# Nanobody mutations at the surface of a universal stress protein

The target is a universal stress protein, or possibly one domain of it, from Deltaproteobacteria bacterium HGW-Deltaproteobacteria-2. The site comprises a helical stretch with adjoining strand and loop residues, together with a second patch later in the chain. The binder is a 124-residue nanobody.

Target sequence: MFAPKNILVPTDFSKYADAALKIAVDMAVTYDANIYLLHAVDNTISRKSLDYGIRYEEIKQIEENSISSSAERLKKQAAAIIKSDKVKVVFDTKLGDPSEIILKEQKAKKVDLIVIASHGKSGIVRYLMGSVATKVAKSAKCPVMVVKI

Starting nanobody: QVQLQESGGGLVQTGGSLRLSCKASGRTFGIVYVAWSRQAPGKQREFVASINFIDEFKYYSGSVKGRFTVSRDNAKETVYLQMNDLKPEDSAVYYCAAAAMEEEDDDDELYSYWGRGTQVTVSS

In silico complex, binder last:
Amino acid sequence: MFAPKNILVPTDFSKYADAALKIAVDMAVTYDANIYLLHAVDNTISRKSLDYGIRYEEIKQIEENSISSSAERLKKQAAAIIKSDKVKVVFDTKLGDPSEIILKEQKAKKVDLIVIASHGKSGIVRYLMGSVATKVAKSAKCPVMVVKI
Amino acid sequence: QVQLQESGGGLVQTGGSLRLSCKASGRTFGIVYVAWSRQAPGKQREFVASINFIDEFKYYSGSVKGRFTVSRDNAKETVYLQMNDLKPEDSAVYYCAAAAMEEEDDDDELYSYWGRGTQVTVSS
Repeated sequence: MFAPKNILVPTDFSKYADAALKIAVDMAVTYDANIYLLHAVDNTISRKSLDYGIRYEEIKQIEENSISSSAERLKKQAAAIIKSDKVKVVFDTKLGDPSEIILKEQKAKKVDLIVIASHGKSGIVRYLMGSVATKVAKSAKCPVMVVKI
Repeated sequence: QVQLQESGGGLVQTGGSLRLSCKASGRTFGIVYVAWSRQAPGKQREFVASINFIDEFKYYSGSVKGRFTVSRDNAKETVYLQMNDLKPEDSAVYYCAAAAMEEEDDDDELYSYWGRGTQVTVSS
């Protein structure tokens, strides 16, 4: 019987990521599982700022502020969606390429299920989680549930 | 692939305000980051402000912090730079730039696209 105990939920704070988290919470209640709620701050975006005239020291400050801001947003997302005291949530924010960070965390936390949105933020950035979801599904060493809305 | 068009520049007196627009067209769905830069004659291009579309984080250079505000209207595919309390040293050509991912590329590389610029002149 498939009964996951460590569920990894990557998020970009989109409505698609909210839908993935809601399903993961239902599973965590059902299987008495832990949720690892993860945001990867993509440093490729902040490093691109060098092309626009920003200094290296300012990039480090941007990355530090993004990590702090994301940590607060993770707690806010969890508070809005997770209403059960029975669900243990571990928050993490990592700097790096989202697909690489997710795959690293899958191994490091002995994750036995990844629940990930099929799409990221709508509109201009419609492929962010889609590209990440595809790479994770191809390379993960555990089952991957891709949540569609 | 992505085209950017700045508008809203012009002549303004010290202490005045202007709002610049950066309208994106073409294959805009991959844009993840927009920055404003400026260049005065004989000077190096200087970072002004940016907005990250993923986490909505906004960043400002020290010279404009508190006076300038970057914002986004996703429905109009436009990023704005509101410039208040303008000073003569703010006179420059202002450029918007976008970092974007390509839709059908297996690589996650970001490509840069630049607008043509808009002149801002602040008189004494």

All structures and binding effects described here are computed predictions, not measurements. Numbering is sequential along each chain rather than by an antibody scheme.

Initially, the nanobody's framework, CDR1 and CDR3 gather around target I45, K48 and Y52. CDR2 lies along the helix bearing target E58, I62 and N65, and CDR3 also reaches target R126, Y127, S131 and K135. Each step mutates the template, meaning the best nanobody so far, and is compared with it.

## 1. I31N

I31N places a polar amide in CDR1, where the isoleucine has no stable contact with the target. The mutant is expected to be a much weaker binder and is dropped. It yields no reliable bound structure, so contacts cannot explain the result. The isoleucine may support the shape of the loop.

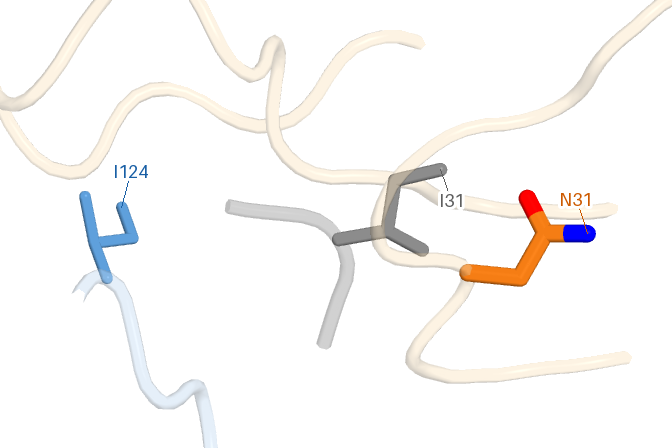
I31N is shown with target I124; in close-ups the old side chain is gray, the new one orange and target residues blue. These views use one predicted model apiece and draw its polar contacts as dashes; the discussion ignores those that don't recur across predictions.

## 2. Y33L and M101Y

In CDR1, Y33 rests against target I45 and Y52 and hydrogen-bonds to target S49. M101, in CDR3, has no lasting contact. With Y33L and M101Y, the design outperforms the template in silico and replaces it.

L33 retains only the contact with target Y52, while Y101 grazes target D42, I45 and I124. Binder A98 gains a backbone hydrogen bond to target Y52, binder S112 now lies against that ring, and the backbone of binder F53 bonds to target K121. The smaller leucine may let target Y52 settle more snugly, although neither mutation is tested alone.

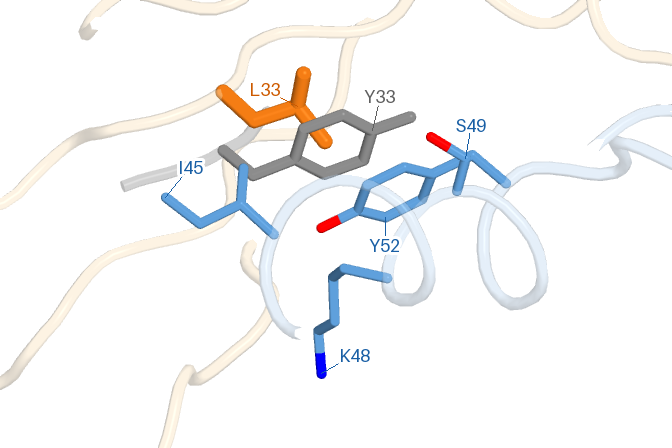
Y33L is shown with target I45, K48, S49 and Y52.

## 3. Y101W and D108F

Y101W and D108F add aromatic bulk to CDR3, where Y101 skims target D42, I45 and I124 and D108 hydrogen-bonds to target S131. Predicted binding is essentially unchanged, and the template stays.

Both new rings meet target I124 and L128, and W101 also meets target T44. Binder I54 gains target V125, but the bond to target S131 disappears, as do CDR2 contacts with target R73 and K121. The added hydrophobic contact plausibly just offsets these losses.

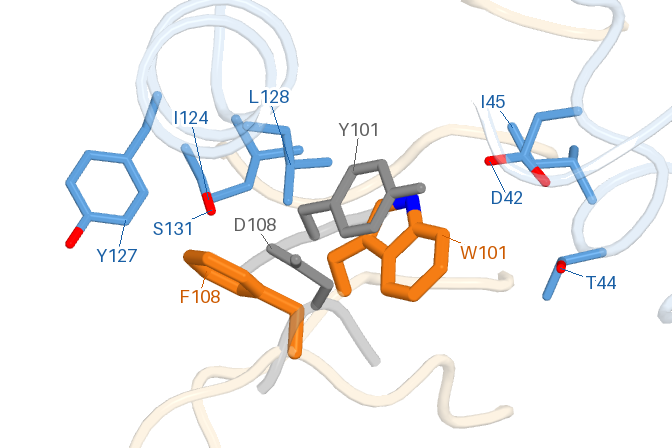
Y101W and D108F are shown with target D42, T44, I45, I124, Y127, L128 and S131.

## 4. A99D

A99D introduces a charge at a CDR3 alanine that touches target K48 and Y52 and bonds to the latter through its backbone. This variant underperforms in silico and is not kept.

D99 still touches target K48 and hydrogen-bonds to target Y52, but forms no salt bridge with the lysine. Binder F47 gains contact with target Y52, whereas binder A98 and S112 lose their hydrogen bonds to it and binder L110 loses its bond to target K48. A side chain larger than alanine probably disturbs this close fit.

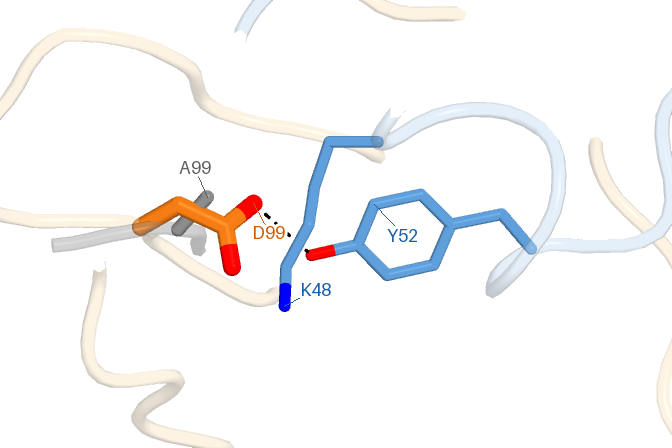
A99D is shown with target K48 and Y52.

## 5. I54Y and S112E

This step combines I54Y in CDR2 with S112E in CDR3. Binder I54 leans on target K121 and makes backbone hydrogen bonds to it and to target R73. S112 sits against target Y52 and hydrogen-bonds to both it and target K48. A much weaker binder is expected, and the pair is discarded.

The complex cannot be modelled with confidence. Either enlarged side chain could crowd its surroundings, but the cause remains unresolved.

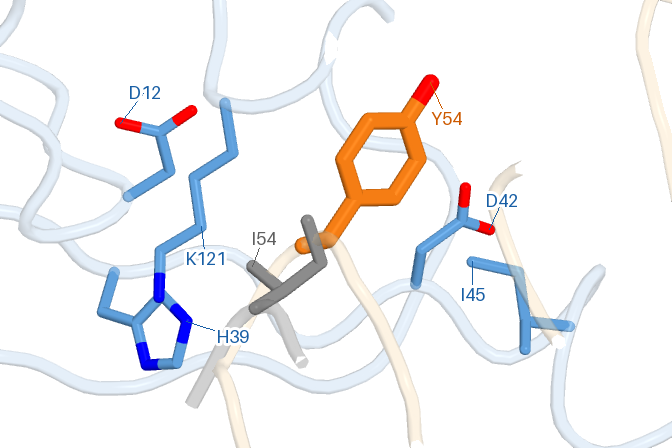
I54Y is shown with target D12, H39, D42, I45 and K121.

## 6. D108N

D108N removes the charge from the CDR3 residue that hydrogen-bonds to target S131. In silico, the mutant performs about as well as the template, which is retained.

N108 makes the same bond, suggesting that the negative charge is dispensable. The backbone bond from binder A98 to target Y52 is lost at no evident cost, so that loss alone is unlikely to explain step 4.

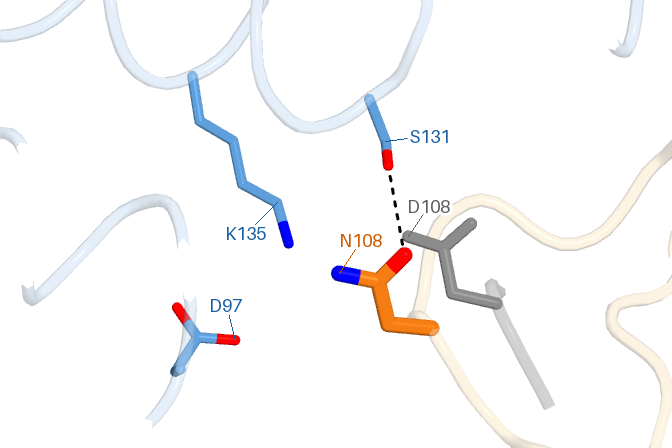
D108N is shown with target D97, S131 and K135.

## 7. A99L, D107E and S112N

A99L, D107E and S112N all enlarge CDR3 side chains. A99 and S112 both engage target K48 and Y52, while D107 has no consistent partner. The combination is expected to be a weaker binder and is set aside.

L99 contacts target I45 and K48 but leaves target Y52. N112 stays on that ring and exchanges its bond to target K48 for one to target D51, and E107 brushes target G130 and S131. Binder L110 also loses target T44. Crowding at position 99 would agree with step 4, though the other mutations may contribute.

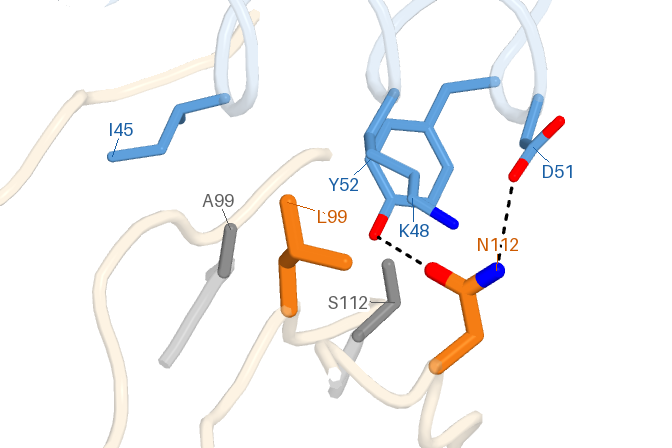
S112N and A99L are shown with target I45, K48, D51 and Y52.

## 8. D55E

D55E lengthens an acidic CDR2 side chain by one methylene. The aspartate hydrogen-bonds to target S70 and, through its backbone, to target R73. The mutant is expected to be a stronger binder and becomes the template.

E55 hydrogen-bonds to target H39 and nestles against target H39, V41 and S66. The extra reach to these strand residues likely outweighs the loss of the former bonds and of the one between binder F53 and target K121.

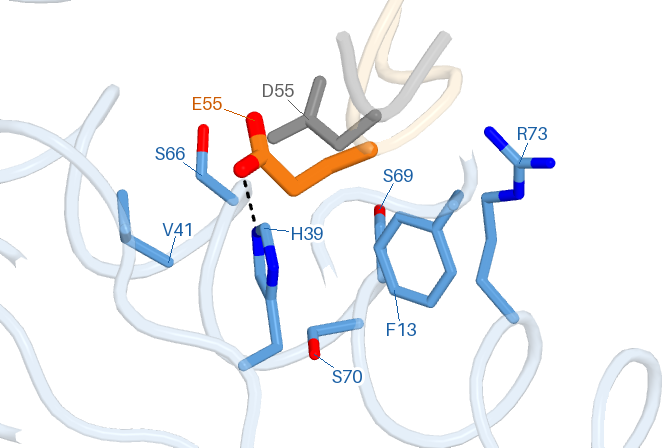
D55E is shown with target F13, H39, V41, S66, S69, S70 and R73.

## 9. E55Q

E55Q keeps the length but removes the charge of the glutamate lying against target H39, V41 and S66. The glutamine variant underperforms in silico, so E55 stays.

Q55 still touches and hydrogen-bonds to target H39 but no longer contacts target V41 or S66. Since both aspartate and glutamine fare worse in the predictions, the position appears to need length and a carboxylate together.

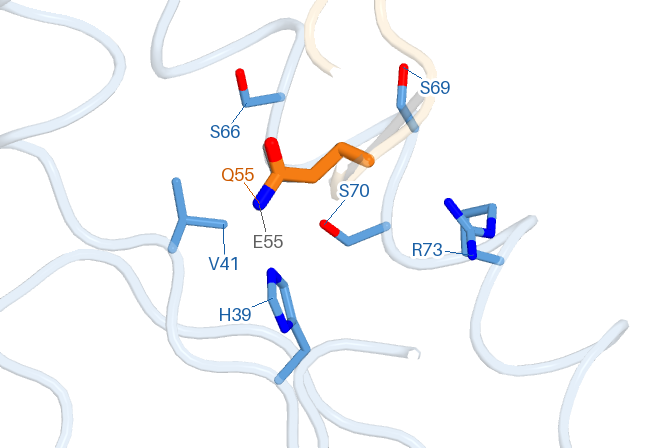
E55Q is shown with target H39, V41, S66, S69, S70 and R73.

## 10. F57Y and D108E

F57Y adds a hydroxyl to a CDR2 ring resting on target I62 and N65. D108E extends the CDR3 aspartate, which in this template bonds to target S131 and forms a salt bridge with target K135. No clear change in binding is predicted, and neither is adopted.

Y57 preserves the ring's contacts and adds a hydrogen bond to target N65. E108 keeps the salt bridge but loses target S131 and lies near the like-charged target D97. The effects may cancel, or each may be small.

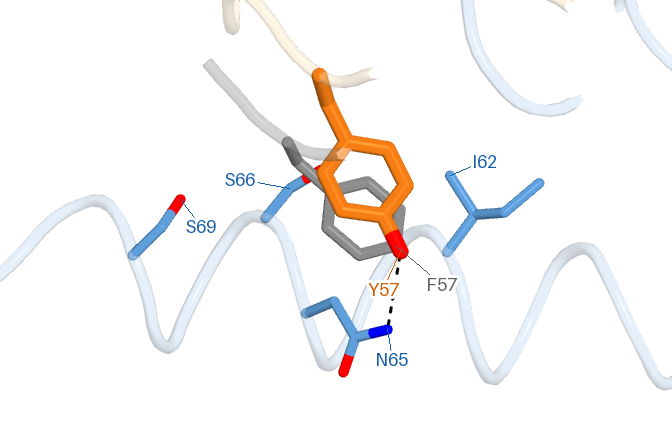
F57Y is shown with target I62, N65, S66 and S69.

## 11. Y59M and L110D

Y59M removes a CDR2 ring that contacts target I54 and I62 and hydrogen-bonds to target E58. L110D replaces a CDR3 leucine lying against target T44, I45 and K48, with a backbone bond to the lysine. The design underperforms by a wide margin in silico and is rejected.

M59 touches target E58 and I62 but loses the hydrogen bond and target I54. D110 loses target T44 and the backbone bond, and binder A99 and S112 no longer press against target Y52. A carboxylate probably suits the leucine's largely nonpolar surroundings poorly, but the loss of the tyrosine could matter as much.

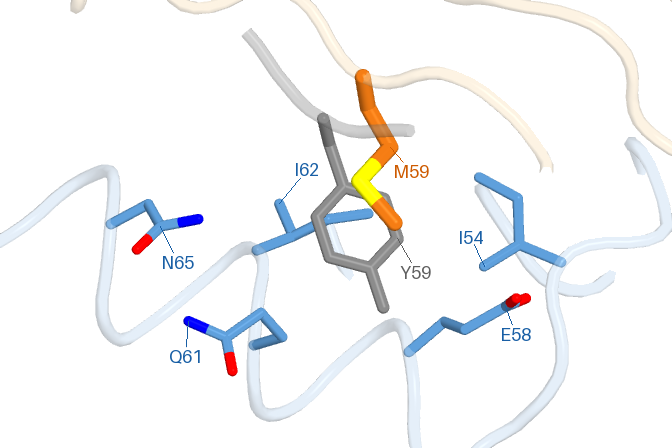
Y59M is shown with target I54, E58, Q61, I62 and N65.

## 12. L110K and S112L

In CDR3, L110K puts a positive charge in place of the leucine on target T44, I45 and K48. S112L replaces the serine that touches and hydrogen-bonds to target Y52. This mutant is expected to be a far weaker binder, leaving the template in place.

K110 forms a salt bridge with target D42 and retains target I45, but leaves target T44 and K48. L112 touches target Y52 without the hydrogen bond, and binder A99 moves from that ring to target I45. The new salt bridge apparently cannot compensate for the disturbed fit, whichever mutation causes it.

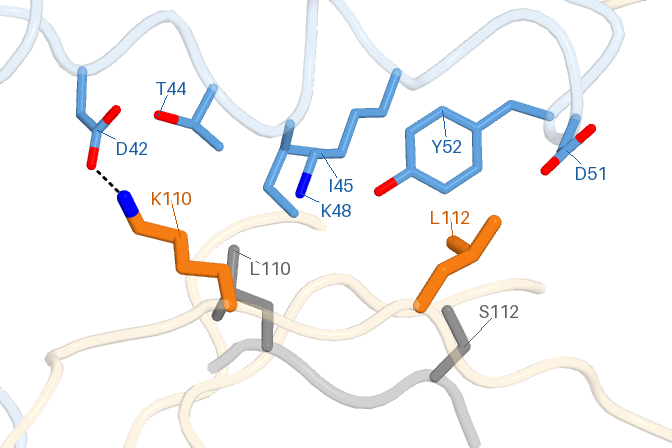
L110K and S112L are shown with target D42, T44, I45, K48, D51 and Y52.

## 13. N52R, I54L and E103Y

N52R and I54L alter CDR2, and E103Y alters CDR3. N52 only skims target I45, and E103 only skims target I124 and Y127. Binder I54 touches target K121 and bonds through its backbone to target R73. The result is level with the template in silico and is not carried forward.

The nanobody shifts on the target. R52 contacts target I45 and hydrogen-bonds to target S46 and the backbone of target D42. L54 keeps the backbone bond while moving to target H39 and Y127, and Y103 meets target R126. This seems to be an alternative fit of similar quality despite the added bonds.

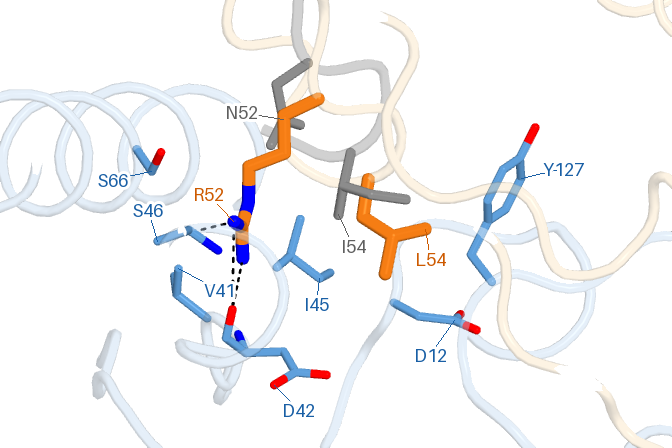
I54L and N52R are shown with target D12, V41, D42, I45, S46, S66 and Y127.

## 14. L33I

L33I exchanges the CDR1 leucine on target Y52 for its β-branched isomer. A weaker binder is expected, so the leucine is retained.

I33 contacts target I45 instead, and binder S112 no longer lies against target Y52. Both tyrosine and leucine at position 33 reach that ring, suggesting that shape matters here beyond hydrophobicity.

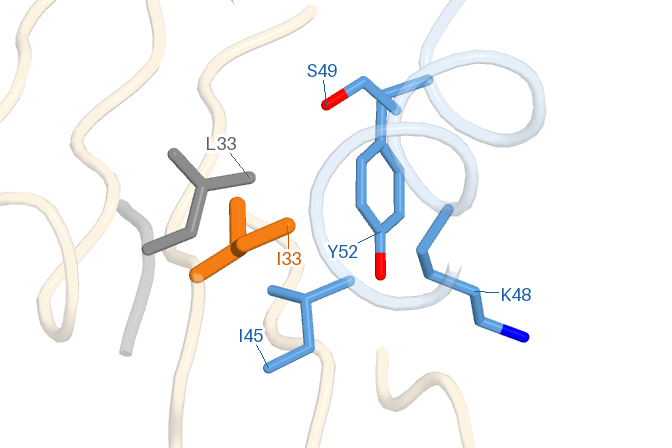
L33I is shown with target I45, K48, S49 and Y52.

## 15. F29D, F57V and K58I

F29D replaces a CDR1 ring that touches target S122. In CDR2, F57V shrinks the residue on target I62 and N65, and K58I changes one with no persistent contact. Together they outperform the template in silico, and all are kept.

D29 only brushes target K121 and S122, V57 contacts target N65 and S66, and I58 stays clear of the target. Binder E55 gains hydrogen bonds to target S66 and, through its backbone, target S69, while binder Y59 gains target Q61. The smaller valine may let CDR2 sit closer to the helix, but no single mutation can be credited.

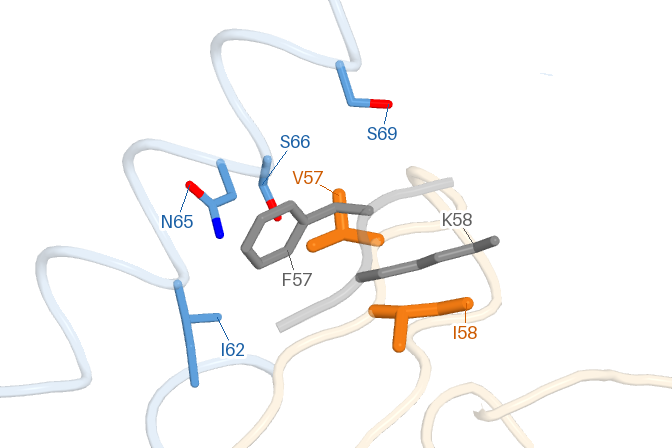
F57V and K58I are shown with target I62, N65, S66 and S69.

## The resulting design

The best design carries F29D, Y33L, D55E, F57V, K58I and M101Y. It is expected to be a much stronger binder than the starting nanobody, and its interface is predicted with confidence.

Final nanobody: QVQLQESGGGLVQTGGSLRLSCKASGRTDGIVLVAWSRQAPGKQREFVASINFIEEVIYYSGSVKGRFTVSRDNAKETVYLQMNDLKPEDSAVYYCAAAAYEEEDDDDELYSYWGRGTQVTVSS

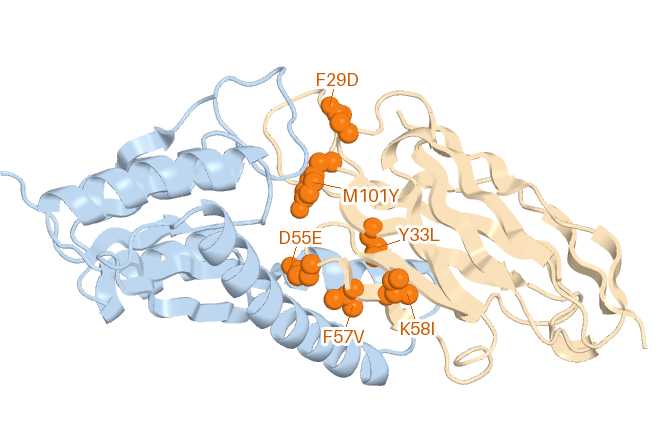
The final complex shows the target in pale blue and the binder in pale orange, with side chains that differ from the start as orange spheres.

## What the predictions favor

The interface centers on target Y52, enclosed by binder L33, A35, F47, A97, A99, S112 and W114, with binder S37 bonding to its backbone. Here the predictions favor leucine over isoleucine at 33 and a small alanine at 99. They also support a small hydrogen-bonding serine at 112 and a nonpolar leucine at 110, against target T44, I45 and K48, although those positions change only in combinations.

In CDR2, the clearest preference is glutamate at 55, reaching target H39, V41 and S66. With less certainty, the predictions favor valine at 57 and tyrosine at 59 along the adjacent helix. Binder position 108 tolerates varied side chains, and extra aromatic bulk at 101 and 108 together brings no predicted gain.

The changes to avoid are added bulk or charge at 99 and 112, either charge at 110, loss of the carboxylate at 55, and asparagine in place of binder I31. Overall, preserving the close fit around target Y52 appears to matter more than adding hydrogen bonds or salt bridges.